# Reading side-chain changes in a peroxiredoxin minibinder

The target is a eukaryotic thioredoxin-dependent peroxiredoxin.

Target sequence: FKELKLTDYRGKYLVFFFYPLDFTFVCPTEIIAFGDRIEEFRSINAEVVACSVDSQFTHLAWINTPRRQGGLGPIRIPLLSDLTHQISKDYGVYLEDSGHTLRGLFIIDDKGILRQITLNDLPVGRSVDETLRLVQAFQYTDKHGEVCPAGWKPGSETVSQTDFSVNGIAGAKNCQS

Starting binder sequence: MKIIIEINDYKEIRRFVDENGIELSISFSEDAGQATINAKNINIYKGFKYRIKDVELGKEGKVKLKIIIEQ

All structures here are predicted, and every binding outcome is computed from them rather than measured.

## 1. R15→W and A35→T

The starting binder is the first baseline. Its R15 has no steady target contact, while its A35 shares a backbone hydrogen bond with target L119. What do R15→W and A35→T do to binding?

Prediction: Binding becomes much weaker.

The binder cannot be placed reliably. Branched threonine may crowd the paired strands, or tryptophan may disturb the fold.

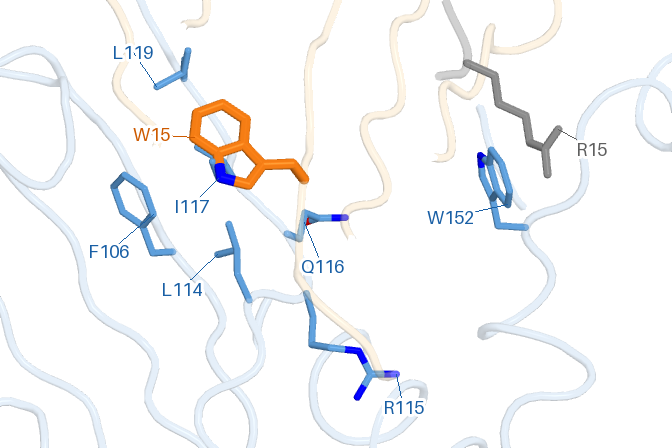
R15→W overlaid on the baseline pose with target F106, I117 and W152; the old side chain is gray, the new one orange and target residues blue. Dashes in these pictures mark polar contacts in a single prediction; the discussion ignores those that don't recur across predictions.

## 2. I44→L

Binder loop residue I44 rests against target I108 and L114 and makes a backbone hydrogen bond with G112. Would I44→L raise or lower binding?

Prediction: Raise it, most likely.

Leucine keeps those contacts, and binder L57 gains a backbone hydrogen bond to target D121. Leucine's shape may suit this hydrophobic patch better. This design becomes the baseline.

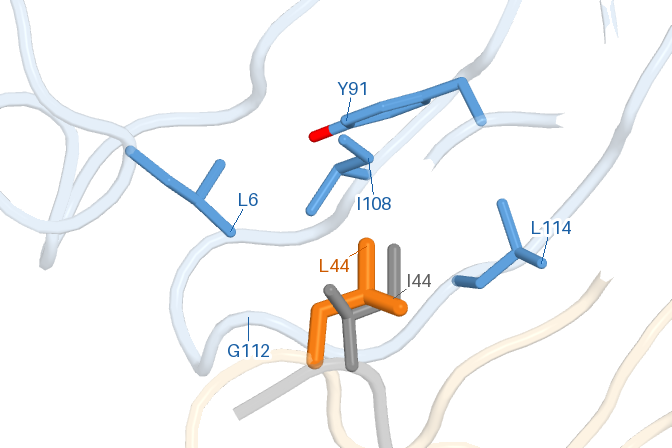
I44→L with target L6, Y91, I108, G112 and L114.

## 3. I52→L

Binder strand residue I52 lies against target G92 and L119. Is I52→L affinity-enhancing or affinity-reducing?

Prediction: Expected to be neither.

Leucine keeps both contacts and adds a backbone hydrogen bond with target G92, but the pose shifts and binder L57 loses its bond to target D121. These effects may cancel. The baseline stays.

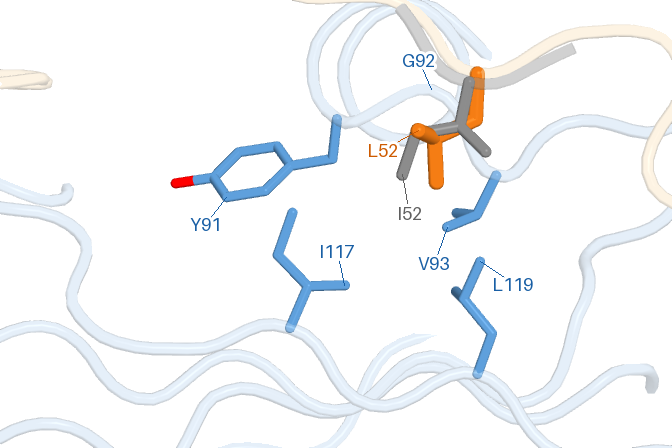
I52→L with target G92, I117 and L119.

## 4. G33→T and Y50→I

Binder G33, in a loop, bonds through its backbone to target D121. Binder Y50, on a strand, contacts target Y91, F106, L114 and I117. After G33→T and Y50→I, does the binder bind more or less avidly?

Prediction: More avidly, it seems.

Threonine keeps the bond and reaches target L122. Isoleucine touches target I117 and forms backbone hydrogen bonds with D90 and G92, while binder L57 loses its bond to target D121. Added packing or backbone pairing could explain the gain. Both changes enter the baseline.

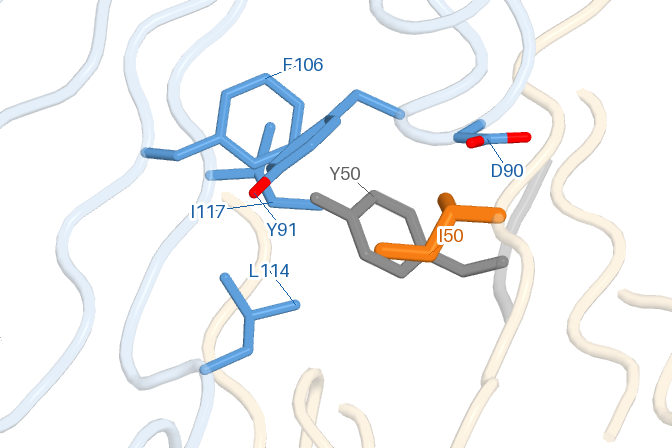
Y50→I with target D90, Y91, F106, L114 and I117.

## 5. S25→A

Binder strand residue S25 makes no lasting target contact. What is the effect of S25→A on binding?

Prediction: Neutral.

Alanine makes none either, suggesting that the hydroxyl is dispensable. The baseline keeps serine.

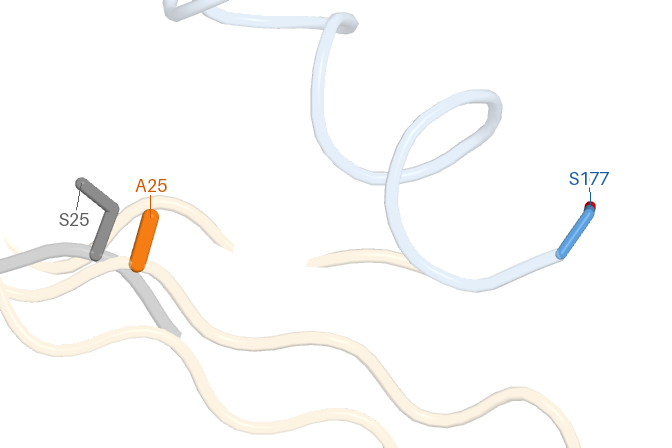
S25→A with target S177.

## 6. N38→D and R51→K

On the binder's strands, N38 hydrogen-bonds to target Q116, and R51 grazes target G92. What consequence do N38→D and R51→K have for binding?

Prediction: None; binding is essentially unchanged.

Both contacts persist, plausibly because aspartate still accepts hydrogen bonds and lysine resembles arginine in length and charge. Neither change is kept.

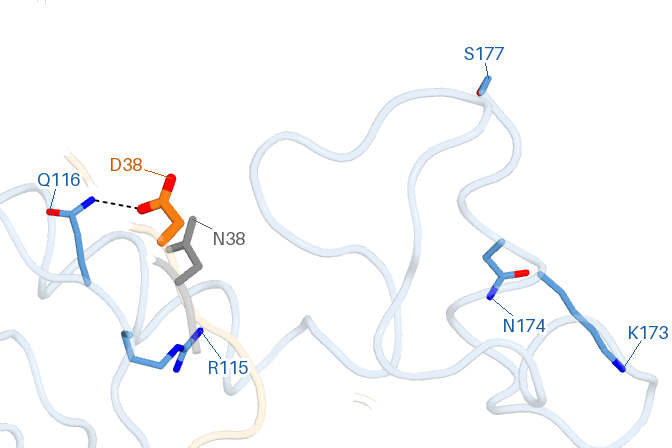
N38→D with target R115 and Q116.

## 7. Q34→R and L44→F

Binder strand residue Q34 contacts target T118 and hydrogen-bonds to N120. Binder L44 nestles among target L6, Y91, I108 and L114. Would Q34→R with L44→F raise or lower binding?

Prediction: Neither; it would likely stay about the same.

Arginine trades the hydrogen bond for a salt bridge with target E130. Phenylalanine retains leucine's contacts, and binder Y45 gains a hydrogen bond to the backbone of target L6. The patch seems to tolerate a ring, but the baseline stands.

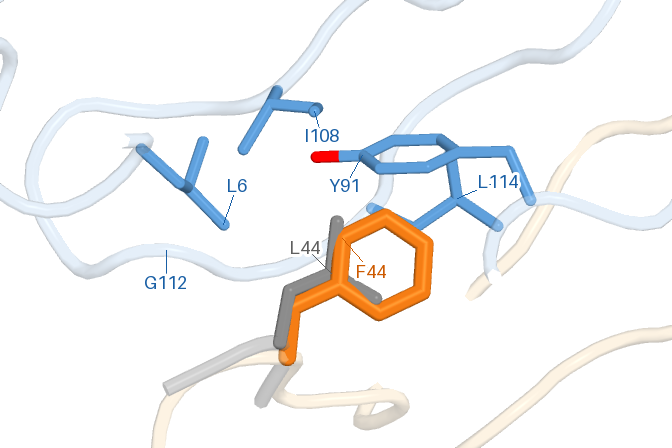
L44→F with target L6, Y91, I108 and L114.

## 8. N20→K and T33→N

In the binder's loops, N20 has no regular target partner, while T33 touches target L122 and bonds to D121. Are N20→K and T33→N together affinity-enhancing or affinity-reducing?

Prediction: Expected to be neither.

The pose shifts, and asparagine leans on target D121 instead of L122. The backbone bond survives and may matter more than the side chain. The baseline remains.

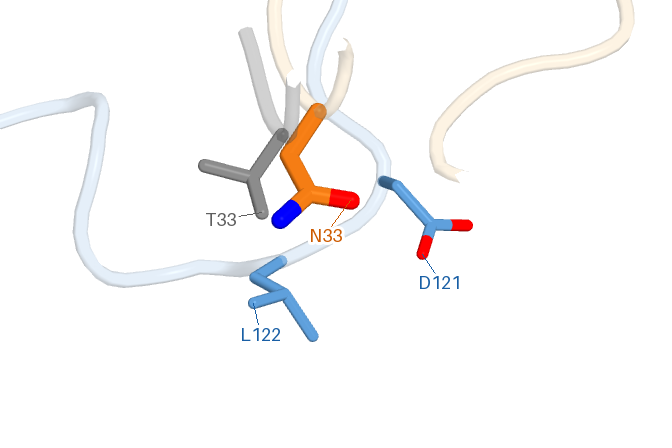
T33→N with target D121 and L122.

## 9. I50→Y and I52→H

Binder I50 has backbone bonds with target D90 and G92 and touches I117. Binder I52 bonds with target G92 and touches L119. After I50→Y and I52→H, is binding more or less avid?

Prediction: Apparently neither; binding looks unchanged.

Those backbone bonds disappear. Tyrosine meets target F106, L114 and I117, while histidine meets F106 and L119, so ring packing may compensate. Neither change is carried forward.

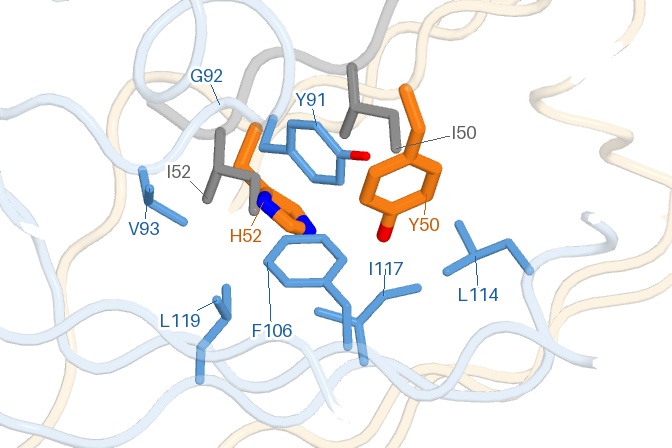
I50→Y and I52→H with target G92, F106, L114, I117 and L119.

## 10. A39→D

Binder strand residue A39 sits against target L114 and pairs with the backbone of R115. How does A39→D affect binding?

Prediction: Negative, and strongly so.

No dependable pose emerges. A larger, charged side chain probably fits poorly against leucine, where it would have to shed water. The baseline keeps alanine.

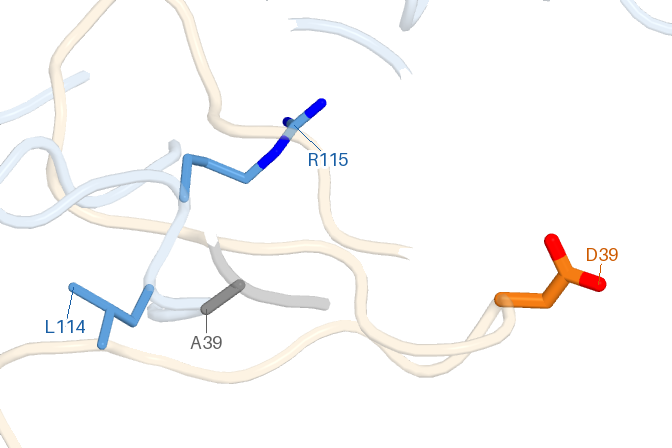
A39→D overlaid on the baseline pose with target L114 and R115.

## 11. S25→N and T33→N

Binder S25 lacks a steady target contact, while binder T33 engages target D121 and L122. What do S25→N and T33→N mean for binding?

Prediction: Binding is about the same.

Binder N33 keeps the backbone bond with target D121 but loses L122, again suggesting that this packing is optional. The baseline holds.

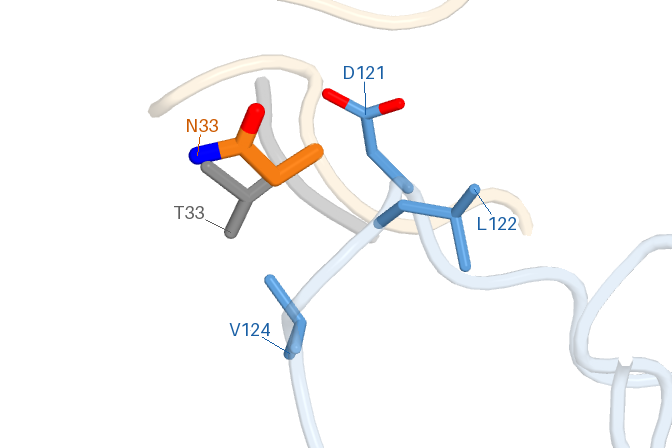
T33→N with target D121, L122 and V124.

## 12. R15→Y and G58→P

Binder strand residue R15 has no consistent target contact, and binder loop residue G58 brushes target D121. Would R15→Y with G58→P raise or lower binding?

Prediction: Lower it, most likely.

Tyrosine finds no steady partner. Proline presses against target D121, and binder L57 loses contact with target N120. Proline's rigidity may distort the loop, though tyrosine could also contribute. Both changes are dropped.

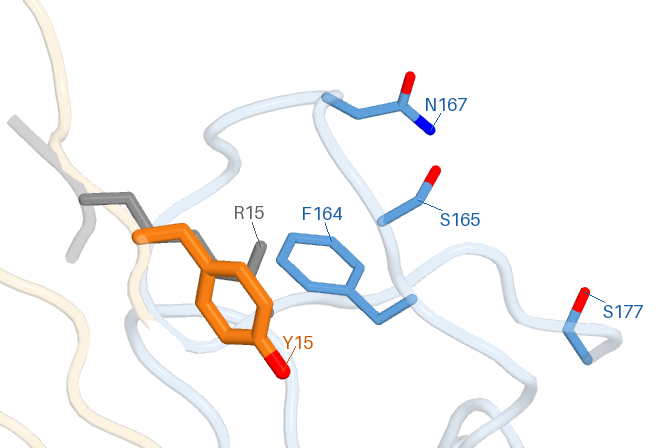
R15→Y with target F164, S165, N167 and S177.

## 13. I37→M and Y45→N

Binder strand residue I37 meets target I117 through both backbone and side chain. Binder loop residue Y45 covers target L6, T7, R10, K111 and G112. Is combining I37→M and Y45→N affinity-enhancing or affinity-reducing?

Prediction: Expected to be reducing.

Methionine preserves isoleucine's contacts, whereas asparagine only skims the surface that tyrosine covered. Losing the broad ring is the likelier cause, although neither change is tested alone. The baseline stays.

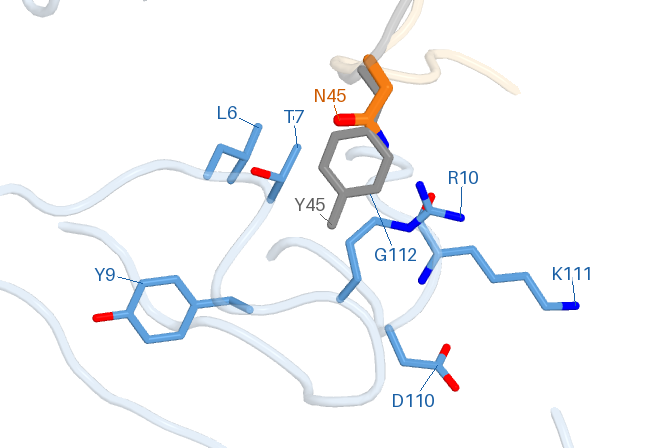
Y45→N with target L6, T7, R10, K111 and G112.

## 14. A39→Y and L57→K

Binder A39 adjoins target L114 and R115, and binder loop residue L57 lies across target L119, N120 and D121. After A39→Y and L57→K, does the binder bind more or less avidly?

Prediction: Far less avidly, it seems.

The arrangement of the complex becomes uncertain. Tyrosine may be too bulky for alanine's space, lysine may spoil the loop's packing, or both. Neither is kept.

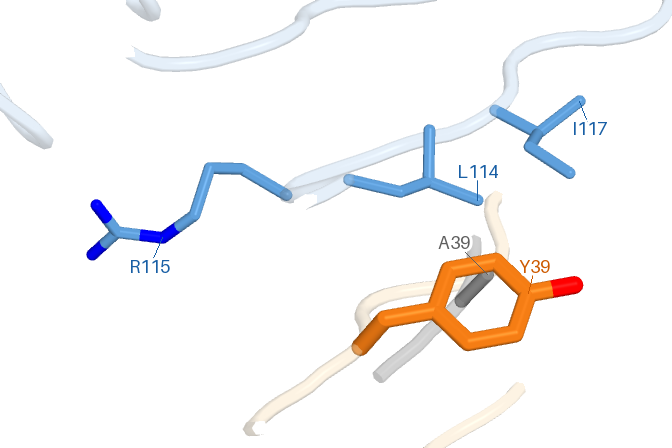
A39→Y with target L114, R115 and I117.

## 15. S25→L and I52→L

Binder S25 has no stable target contact. Binder I52 touches target G92 and L119, with a backbone bond to G92. What is the effect of S25→L with I52→L on binding?

Prediction: Positive.

Binder L25 gains no steady contact, and L52 keeps the packing without the bond, so the contacts do not explain the gain. I52→L alone was neutral on an earlier baseline, so position 25 or the altered surroundings may matter. Both changes join the baseline.

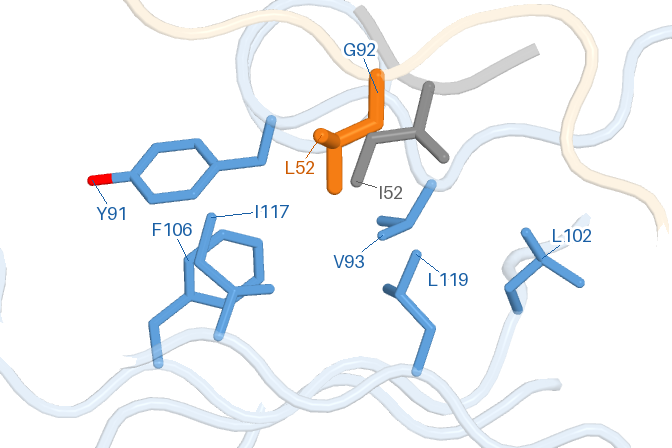
I52→L with target G92, L102, F106 and L119.

## 16. L57→K

Binder L57 still rests on target L119, N120 and D121. What consequence does L57→K alone have for binding?

Prediction: Binding becomes much weaker.

Lysine makes only glancing contact with target D121. The opposite charges apparently cannot replace leucine's nonpolar packing, a loss that could also contribute to design 14. The baseline keeps leucine.

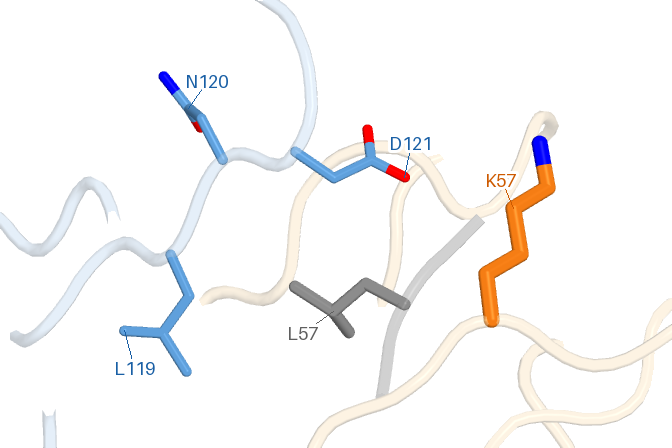
L57→K with target L119, N120 and D121.

## 17. I37→E

Binder I37 lies against target I117, their backbones hydrogen-bonded. Would I37→E raise or lower binding?

Prediction: Lower it sharply, most likely.

No trustworthy pose results. Burying a carboxylate against a hydrophobic side chain is probably costly and may disrupt strand pairing. The baseline keeps isoleucine.

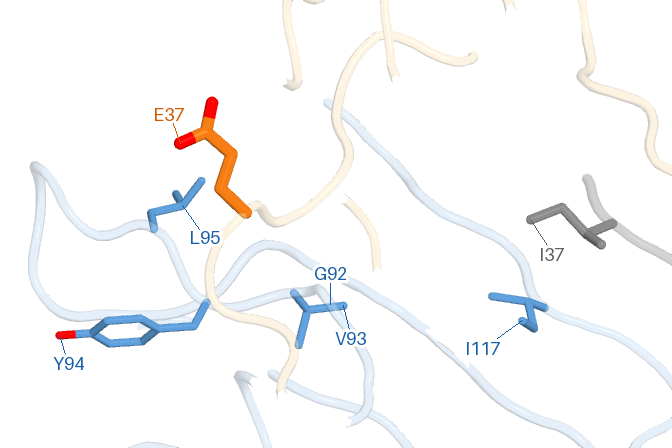
I37→E overlaid on the baseline pose with target V93, Y94 and I117.

## What this target wants from a binder

Design 15 is the best overall and is predicted to bind far better than the start. It carries S25→L, G33→T, I44→L, Y50→I and I52→L.

Final binder sequence: MKIIIEINDYKEIRRFVDENGIELLISFSEDATQATINAKNINLYKGFKIRLKDVELGKEGKVKLKIIIEQ

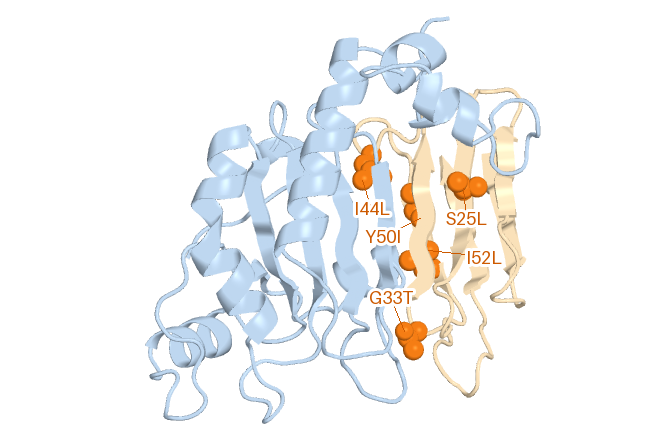
The final complex, with the target pale blue, the binder pale orange and side chains that differ from the start as orange spheres.

The predictions favor a binder that pairs its backbone with the target's. Binder T33, A35, I37 and A39 bond to target D121, L119, I117 and R115 respectively, and binder I42 and L44 continue the pairing to target L114 and G112.

Around that pairing, they favor mostly nonpolar binder side chains: a hydrophobic residue at 37, small alanine at 39, and leucine at 57 against target L119. At binder position 44, leucine is preferred to isoleucine, and phenylalanine appears tolerated. A broad ring probably helps at 45.

Binder positions 33, 34, 38, 50 and 52 seem more permissive. T33 with I50, and L25 with L52, are favored as pairs, with no gain assignable to either member.

The predictions argue against charge at binder positions 37, 39 and 57. Paired changes also counsel caution with bulk at 39, threonine at 35, proline at 58 and aromatics at 15. An added hydrogen bond or salt bridge does not guarantee stronger predicted binding.